# Tuning a nanobody against a Streptomyces CATRA-associated protein

The target, a CATRA-Associated Small Protein domain-containing protein from Streptomyces: MDLGEAPGSGPVDDDEWSQLRATAVAVMSELKLRELSAQRWSSAAGVLGRLADATASADLAVMTAVIDDLRLLTVIRVKHVDKQPAPREVQERLDVLIASLNARGREPRAAAGPPGGG

The starting nanobody: QVQLVESGGGLVQPGGSLRLSCAASGFTSSIDIMAWFRQAPGKEREGVSWLNIGTGSTTYVDSVKDRFTISRHNANNTVYLQMNMLKPEDTAIYYCAAYKISRSSGGIDLTRYWGQGTQVTVSS

Co-folded model of the target and the binder:
């Protein structure tokens, strides 16, 4: 519940990274529901590549910047243009990256006692 | 060659259950993600559930959350989709998919394998 009591773990390394991963999952999940221009989807594909690189290197600063860039793609207004859901290839990258970063299958940090009882 | 073979589809009444299976063979290296997709008549194919093979974590679309469970059997290369509380809108061809994630100069590449699909029909 409160502070993690993981033996041998450093005080900040998993908390900050875990929070950024959860945030990235949330932002990508919202992006899946948006309609954007084709140009914006092309930009999103590039940012998703940077997200994959940040994940591999566990680079907190780069991940933060990537998250901000993903949010920006949905905020800037454009005139009435052809908006569309994510193209199939972008949708697949979103789904697979979300699954690869998913912390949901990891046990909650709050308890290490008996299983949660189902 | 990697092959994915689905089974377990059929006709079921609303509220019923089905368990789909996906037998995987021919893998020479590990798969990163196993997934289920579905395609309803007149609609685009959509993802349903994803299983991270390395961590065991699972992801679901909201419309099936708490009704569907993706899992795998460690003793064989079989992935399952347990579908409970089925509704007419779950009627679709269900496909198994496997993904390998690799790096490229432009970010990530996904190598994707599809099964042949199995029909699930939920009707009175």
């Amino acid at each position: 519940m409160d502070l993690g009591e993981a033996p041998g773990s450093g005080p900040v390394d998993d908390d900050e990274w875990s929070q950024l991963r959860a945030t990235a999952v949330a932002v990508m999940s919202e992006l899946k529901l948006r309609e954007l221009s084709a140009q914006r989807w092309s930009s999103a594909a590039g940012v998703l590549g940077r997200l994959a690189d940040a994940t591999a290197s566990a680079d907190l600063a780069v991940m933060t910047a990537v998250i901000d860039d993903l949010r920006l793609l949905t905020v800037i207004r454009v005139k009435h243009v052809d908006k569309q859901p994510a193209p199939r290839e972008v949708q697949e990258r979103l789904d697979v990256l979300i699954a690869s970063l998913n912390a949901r299958g990891r046990e909650p940090r709050a308890a290490a006692g008996p299983p949660g009882g189902g | 060659q990697v092959q994915l073979v689905e089974s377990g589809g059929g006709l079921v009444q609303p509220g019923g259950s089905l368990r789909l299976s996906c037998a995987a063979s021919g893998f020479t290296s590990s798969i990163d993600i196993m997934a289920w997709f579905r395609q309803a008549p007149g609609k685009e194919r959509e993802g349903v559930s994803w299983l991270n093979i390395g961590t065991g974590s699972t992801t679901y679309v909201d419309s099936v959350k708490d009704r569907f469970t993706i899992s795998r059997h460690n003793a064989n290369n079989t992935v399952y989709l347990q579908m409970n509380m089925l509704k007419p809108e779950d009627t679709a061809i269900y496909y198994c998919a496997a993904y390998k994630i690799s790096r490229s100069s432009g970010g990530i590449d996904l190598t994707r394998y599809w099964g042949q699909g199995t029909q699930v029909t939920v009707s009175s």

The site is mostly helical, spanning target residues Gly46 to Ala56 and Arg88 to Leu101, with a loop at Asn102 to Arg104. A hydrophobic patch around Val96, Leu97 and Ala99 is bordered by charged residues, including Asp53 and Glu92. The nanobody's CDR3 lies across the helices, CDR1 rests on Ala99 and Ser100, and CDR2 reaches the loop.

All structures and outcomes here are computed predictions, and real binding may differ. Each mutant is built on and compared with the reference, the best design so far. Substitutions are always in the nanobody, which is numbered sequentially rather than by an antibody scheme.

1. With p.Tyr99Phe + p.Arg112Ile, predicted binding is weaker. In the reference, both CDR3 residues hold the target's Glu92, Tyr99 by a hydrogen bond and Arg112 by a salt bridge. Phenylalanine lacks the hydroxyl and isoleucine the charge, so the acid plausibly loses both partners. The mutant has no reliable placement on the target.

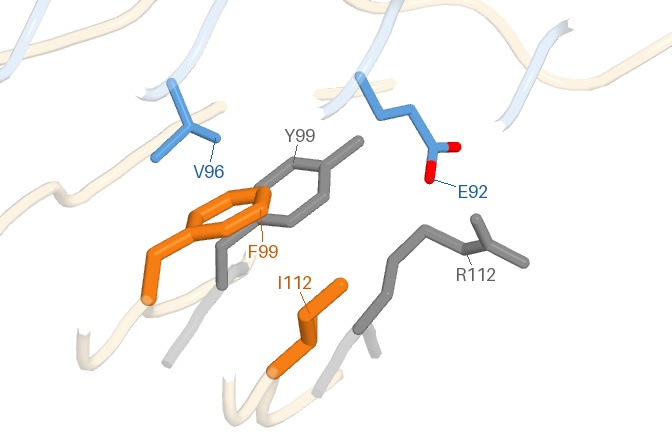
Positions of p.Tyr99Phe + p.Arg112Ile beside target Glu92 and Val96, with old side chains in gray, new ones in orange and target residues in blue. Here and below, any dashes link polar atoms that lie close in one sampled model; the description keeps to bonds found in a majority of the models.

2. The substitution p.Thr55Gly is expected to reduce affinity. Thr55, in CDR2, makes no steady contact with the target, and the mutant's position is uncertain, so contacts cannot explain this. Glycine may make the loop too flexible here.

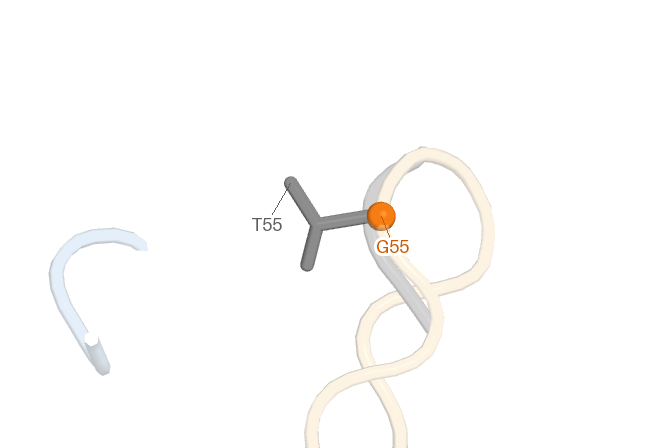
The p.Thr55Gly substitution laid onto the reference pose, with no target residue close enough to draw.

3. The mutant p.Asn52Gly + p.Ser57His + p.Arg112Pro underperforms in silico. It gives up Asn52's hydrogen bond to the backbone of target Ala99, puts a ring where the small Ser57 meets target Asn102, and removes the salt bridge to Glu92. No dependable pose emerges, and any of the three could be responsible.

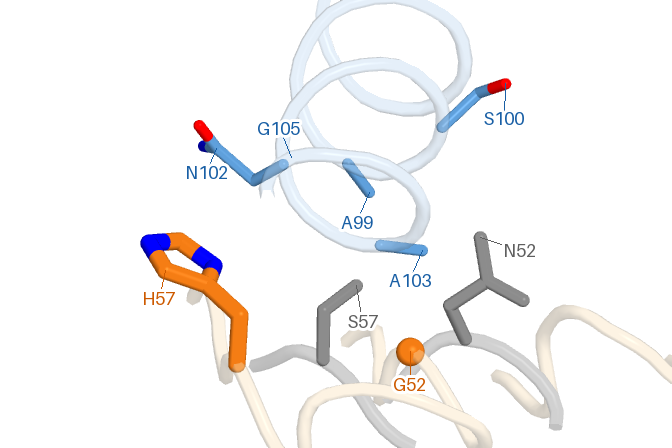
A view of p.Ser57His and p.Asn52Gly with target Ala99, Ser100, Asn102 and Ala103.

4. For p.Asn52Leu + p.Ser57Asp + p.Thr58Ile, the result is a predicted loss, with no clear docking position. Leucine cannot reproduce Asn52's side-chain hydrogen bond, and aspartate brings a charge up against target Asn102. Thr58 bonds to Asn102 through its backbone, which isoleucine could in principle still do.

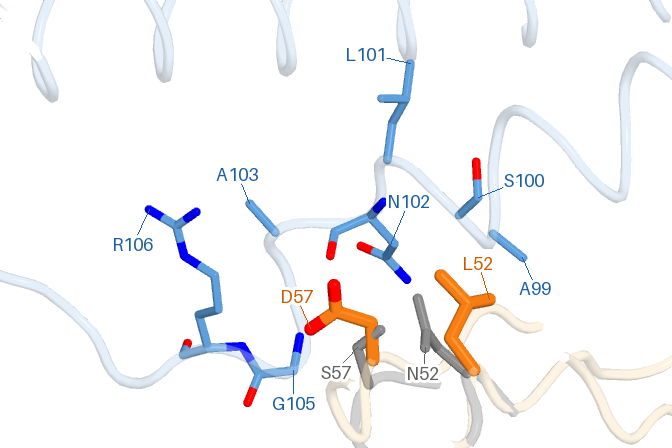
Both p.Asn52Leu and p.Ser57Asp laid onto the reference pose, near target Ala99 to Ala103.

5. On its own, p.Arg103Ser is predicted to destabilize the complex. In this reference, Arg103 of CDR3 forms a salt bridge with the target's Asp53. Short, neutral serine cannot supply that charge pairing, which may be why the model no longer settles on a pose.

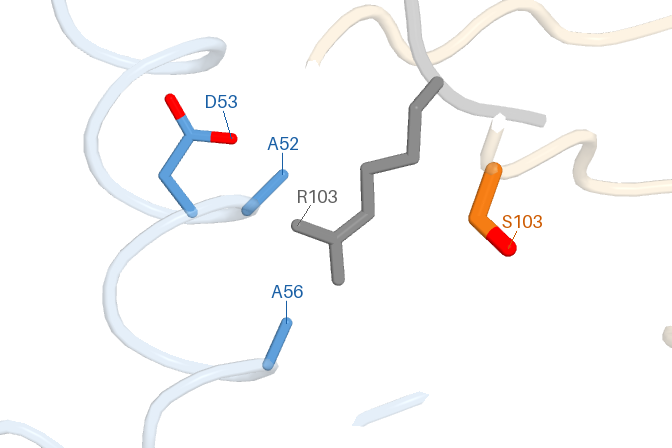
The p.Arg103Ser substitution laid onto the reference pose, by target Ala52, Asp53 and Ala56.

6. With p.Ile101Thr + p.Arg112Thr, predicted binding is weaker and the placement doubtful. Ile101 sits against target Val96, a hydrophobic contact that the smaller, more polar threonine should serve less well. The salt bridge from Arg112 to Glu92 goes too, so the two effects cannot be separated.

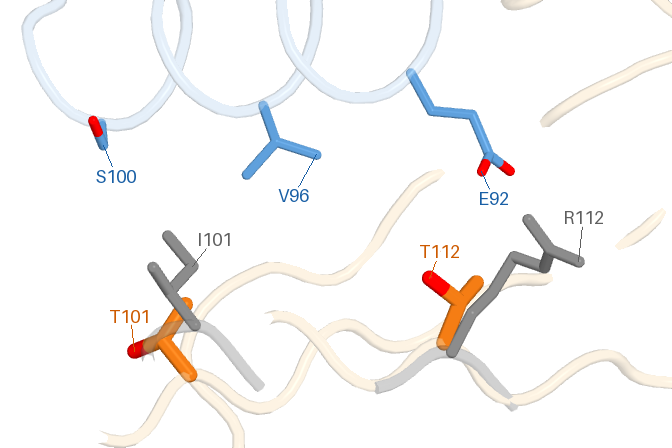
Here p.Arg112Thr and p.Ile101Thr are laid onto the reference pose, with target Glu92, Val96 and Ser100.

7. The mutant p.Gly54Ala + p.Gly56Gln + p.Ile108Leu outperforms the reference in silico. Leu108 keeps isoleucine's packing against target Ala52, Arg93 and Leu97 and adds a backbone hydrogen bond to Arg93. Neither new CDR2 residue touches the target steadily, but Thr55, between them, now rests on target Ala103 and Arg104. Either loop could account for the predicted gain. All three substitutions carry forward.

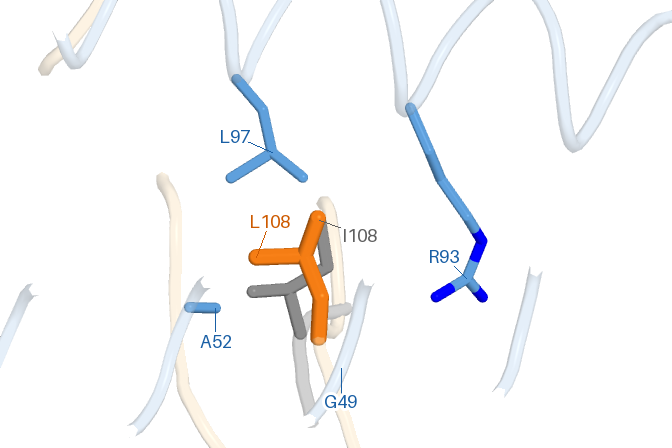
The p.Ile108Leu substitution among target Gly49, Ala52, Arg93 and Leu97.

8. Combining p.Thr58Tyr + p.Thr59Glu + p.Tyr99Lys gives a large predicted loss and no trustworthy pose. Thr58 only grazes target Asn102 in this reference, but Thr59 hydrogen-bonds to it. Lysine might pair with target Glu92, yet it lacks the ring that Tyr99 lays against Glu92 and Val96. Two parts of the interface are probably disturbed at once.

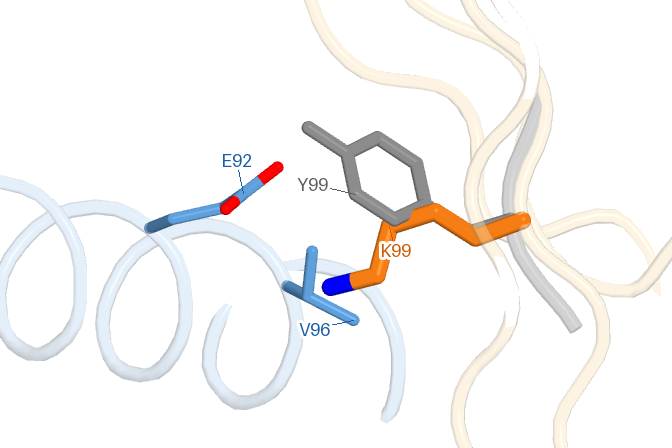
The p.Tyr99Lys substitution laid onto the reference pose, next to target Glu92 and Val96.

9. Tried on the current reference, p.Arg103Ser leaves predicted binding about the same. Here Arg103 only leans on target Ala56, so there is no salt bridge to lose, unlike in mutant 5. Serine touches and hydrogen-bonds to target Asp53, while Leu108 slips off target Ala52. The changes seem to cancel, and the reference stays.

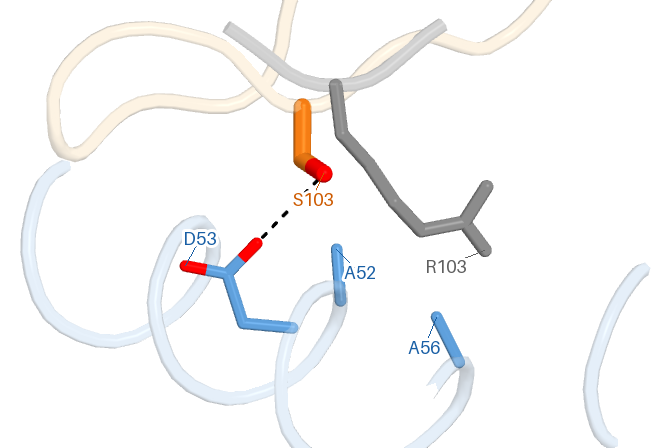
A close-up of p.Arg103Ser with target Ala52, Asp53 and Ala56.

10. The set p.Ile33Val + p.Ser57Asp + p.Tyr99Asn is expected to reduce affinity sharply. Valine shortens the CDR1 side chain that rests on target Ala99, and aspartate replaces a serine now bonded to the backbone of target Asn102. Asparagine is probably too short to cover both Glu92 and Val96 as Tyr99 does. Without a credible pose, the cause stays open.

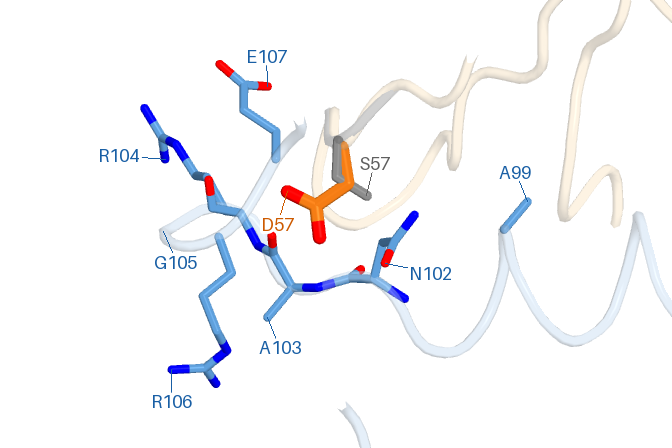
The p.Ser57Asp substitution laid onto the reference pose, near target Ala99 and Asn102 to Glu107.

11. With p.Leu110Thr alone, predicted binding is far weaker, and the nanobody cannot be placed with confidence. Leu110 in CDR3 lies against target Arg93 and Val96. Threonine is shorter and brings a hydroxyl to this largely greasy contact, so the result suggests a need for hydrophobic bulk.

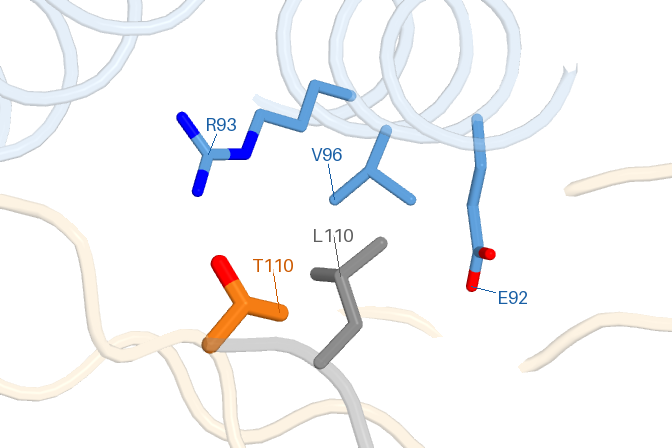
The p.Leu110Thr substitution facing target Glu92, Arg93 and Val96.

12. The pair p.Ser57Ala + p.Leu110Gly underperforms by a wide margin in silico, leaving the pose unresolved. Alanine lacks the hydroxyl for bonding to target Asn102, and glycine strips away the side chain covering target Arg93 and Val96. Given mutant 11, losing Leu110 may be explanation enough.

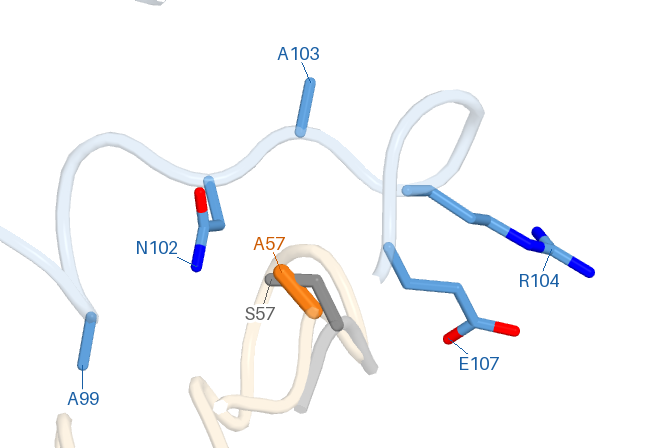
The p.Ser57Ala substitution laid onto the reference pose, with target Ala99, Asn102, Ala103 and Arg104.

13. Together, p.Ser57Gly + p.Arg103Ser are predicted to stabilize the complex. Ser103 trades arginine's contact with target Ala56 for packing on Ala52 and a hydrogen bond to Asp53. Gly57 gives up serine's bond to target Asn102 and only brushes that loop, while Thr55 loses target Arg104. Since p.Arg103Ser alone made little difference on this reference, the benefit likely comes from Gly57 or the pairing. Contacts do not show why, though glycine may let CDR2 sit more comfortably. Both substitutions are kept.

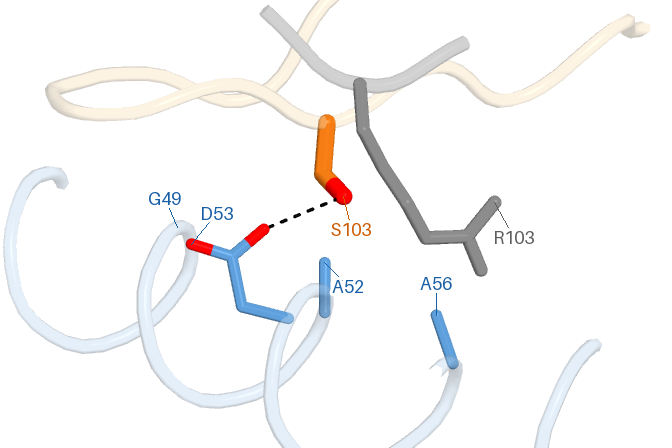
A view of p.Arg103Ser with target Gly49, Ala52, Asp53 and Ala56.

14. For p.Trp50Tyr + p.Gly57Thr + p.Tyr99Phe, the predicted loss is large and no convincing pose remains. Tyrosine offers less surface than Trp50 spreads over target Asp95 and Ala99. Threonine adds a branched side chain close to the target loop, and phenylalanine drops the hydrogen bond to Glu92. Each could contribute.

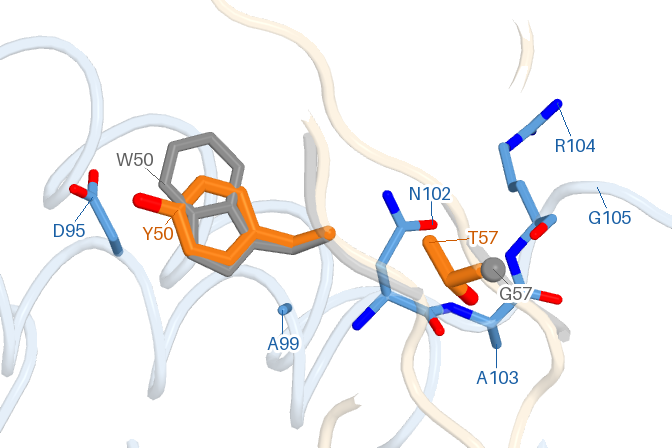
Both p.Trp50Tyr and p.Gly57Thr laid onto the reference pose, near target Asp95, Ala99 and Asn102 to Gly105.

15. The pair p.Gln56Gly + p.Ser105Gly is expected to enhance affinity. Position 56 returns to its original glycine and still only skims target Arg104, while CDR3 position 105 has no steady contact before or after. Contacts leave this unexplained, although glycine can ease tight turns. This mutant becomes the reference.

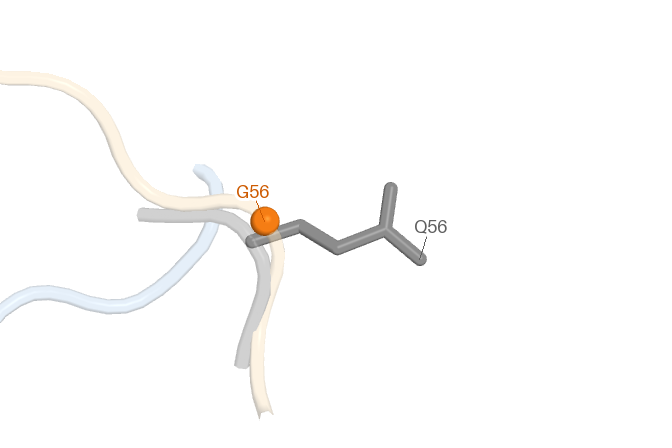
The p.Gln56Gly substitution, with no target residue close enough to draw.

16. With p.Gly107Arg, predicted binding is stronger. Gly107 in CDR3 just reaches target Gly49, and arginine lightly touches both Gly49 and Asp53. A positive charge near that acid may help, but no salt bridge appears, so the explanation is tentative. The substitution is kept.

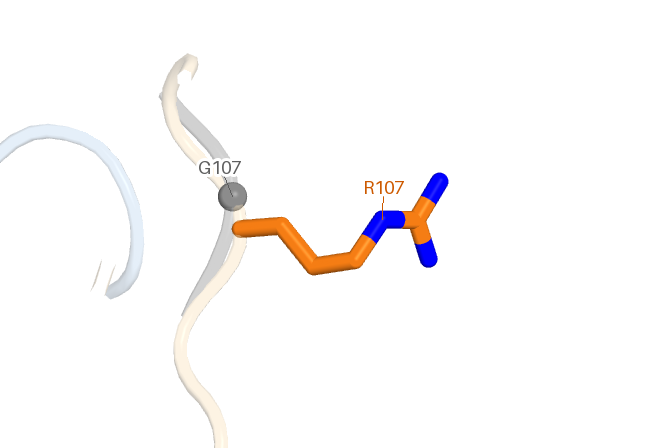
A close-up of p.Gly107Arg, with no target residue near enough to be shown.

Mutant 16 is the best design overall: QVQLVESGGGLVQPGGSLRLSCAASGFTSSIDIMAWFRQAPGKEREGVSWLNIATGGTTYVDSVKDRFTISRHNANNTVYLQMNMLKPEDTAIYYCAAYKISSSGGRLDLTRYWGQGTQVTVSS

It differs from the start by p.Gly54Ala + p.Ser57Gly + p.Arg103Ser + p.Ser105Gly + p.Gly107Arg + p.Ile108Leu. It far outperforms the starting nanobody in silico, though its modelled interface is only moderately confident.

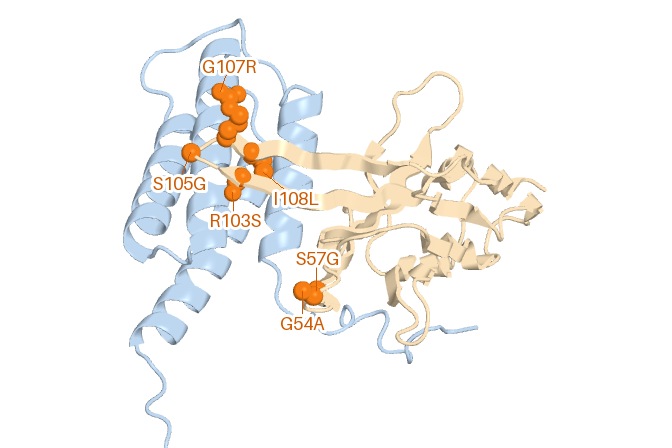
The whole final complex, with the target in pale blue, the nanobody in pale orange and side chains that differ from the start as orange spheres.

The predictions favor a binder that covers the target's helical patch with substantial hydrophobic side chains. Leu110, against target Glu92, Arg93 and Val96, has the clearest support. Around it, Leu108 covers target Ala52, Arg93 and Leu97, Ile101 meets Val96, Trp50 lies over Asp95 and Ala99, and Ile33 rests on Ala99 and Ser100.

The edges call for polar partners. Target Glu92 takes a hydrogen bond from Tyr99 and a salt bridge from Arg112. Target Asp53 is held by Ser103 and the backbones of the nanobody's Ser104, Gly105 and Gly106, with Arg107 favored nearby. In CDR2, Asn52 bonds to the target backbone at Ala99, Ser100 and Asn102, while Thr55, Thr59 and the backbone of Thr58 also bond to Asn102. Glycine is the favored residue at position 57.

The predictions argue against shrinking Leu110, putting glycine at position 55, or removing Arg103 while it still forms a salt bridge. Replacing Asn52, Tyr99 or Arg112, or adding bulk or charge at position 57, also looks risky, though these changes were only tested alongside others.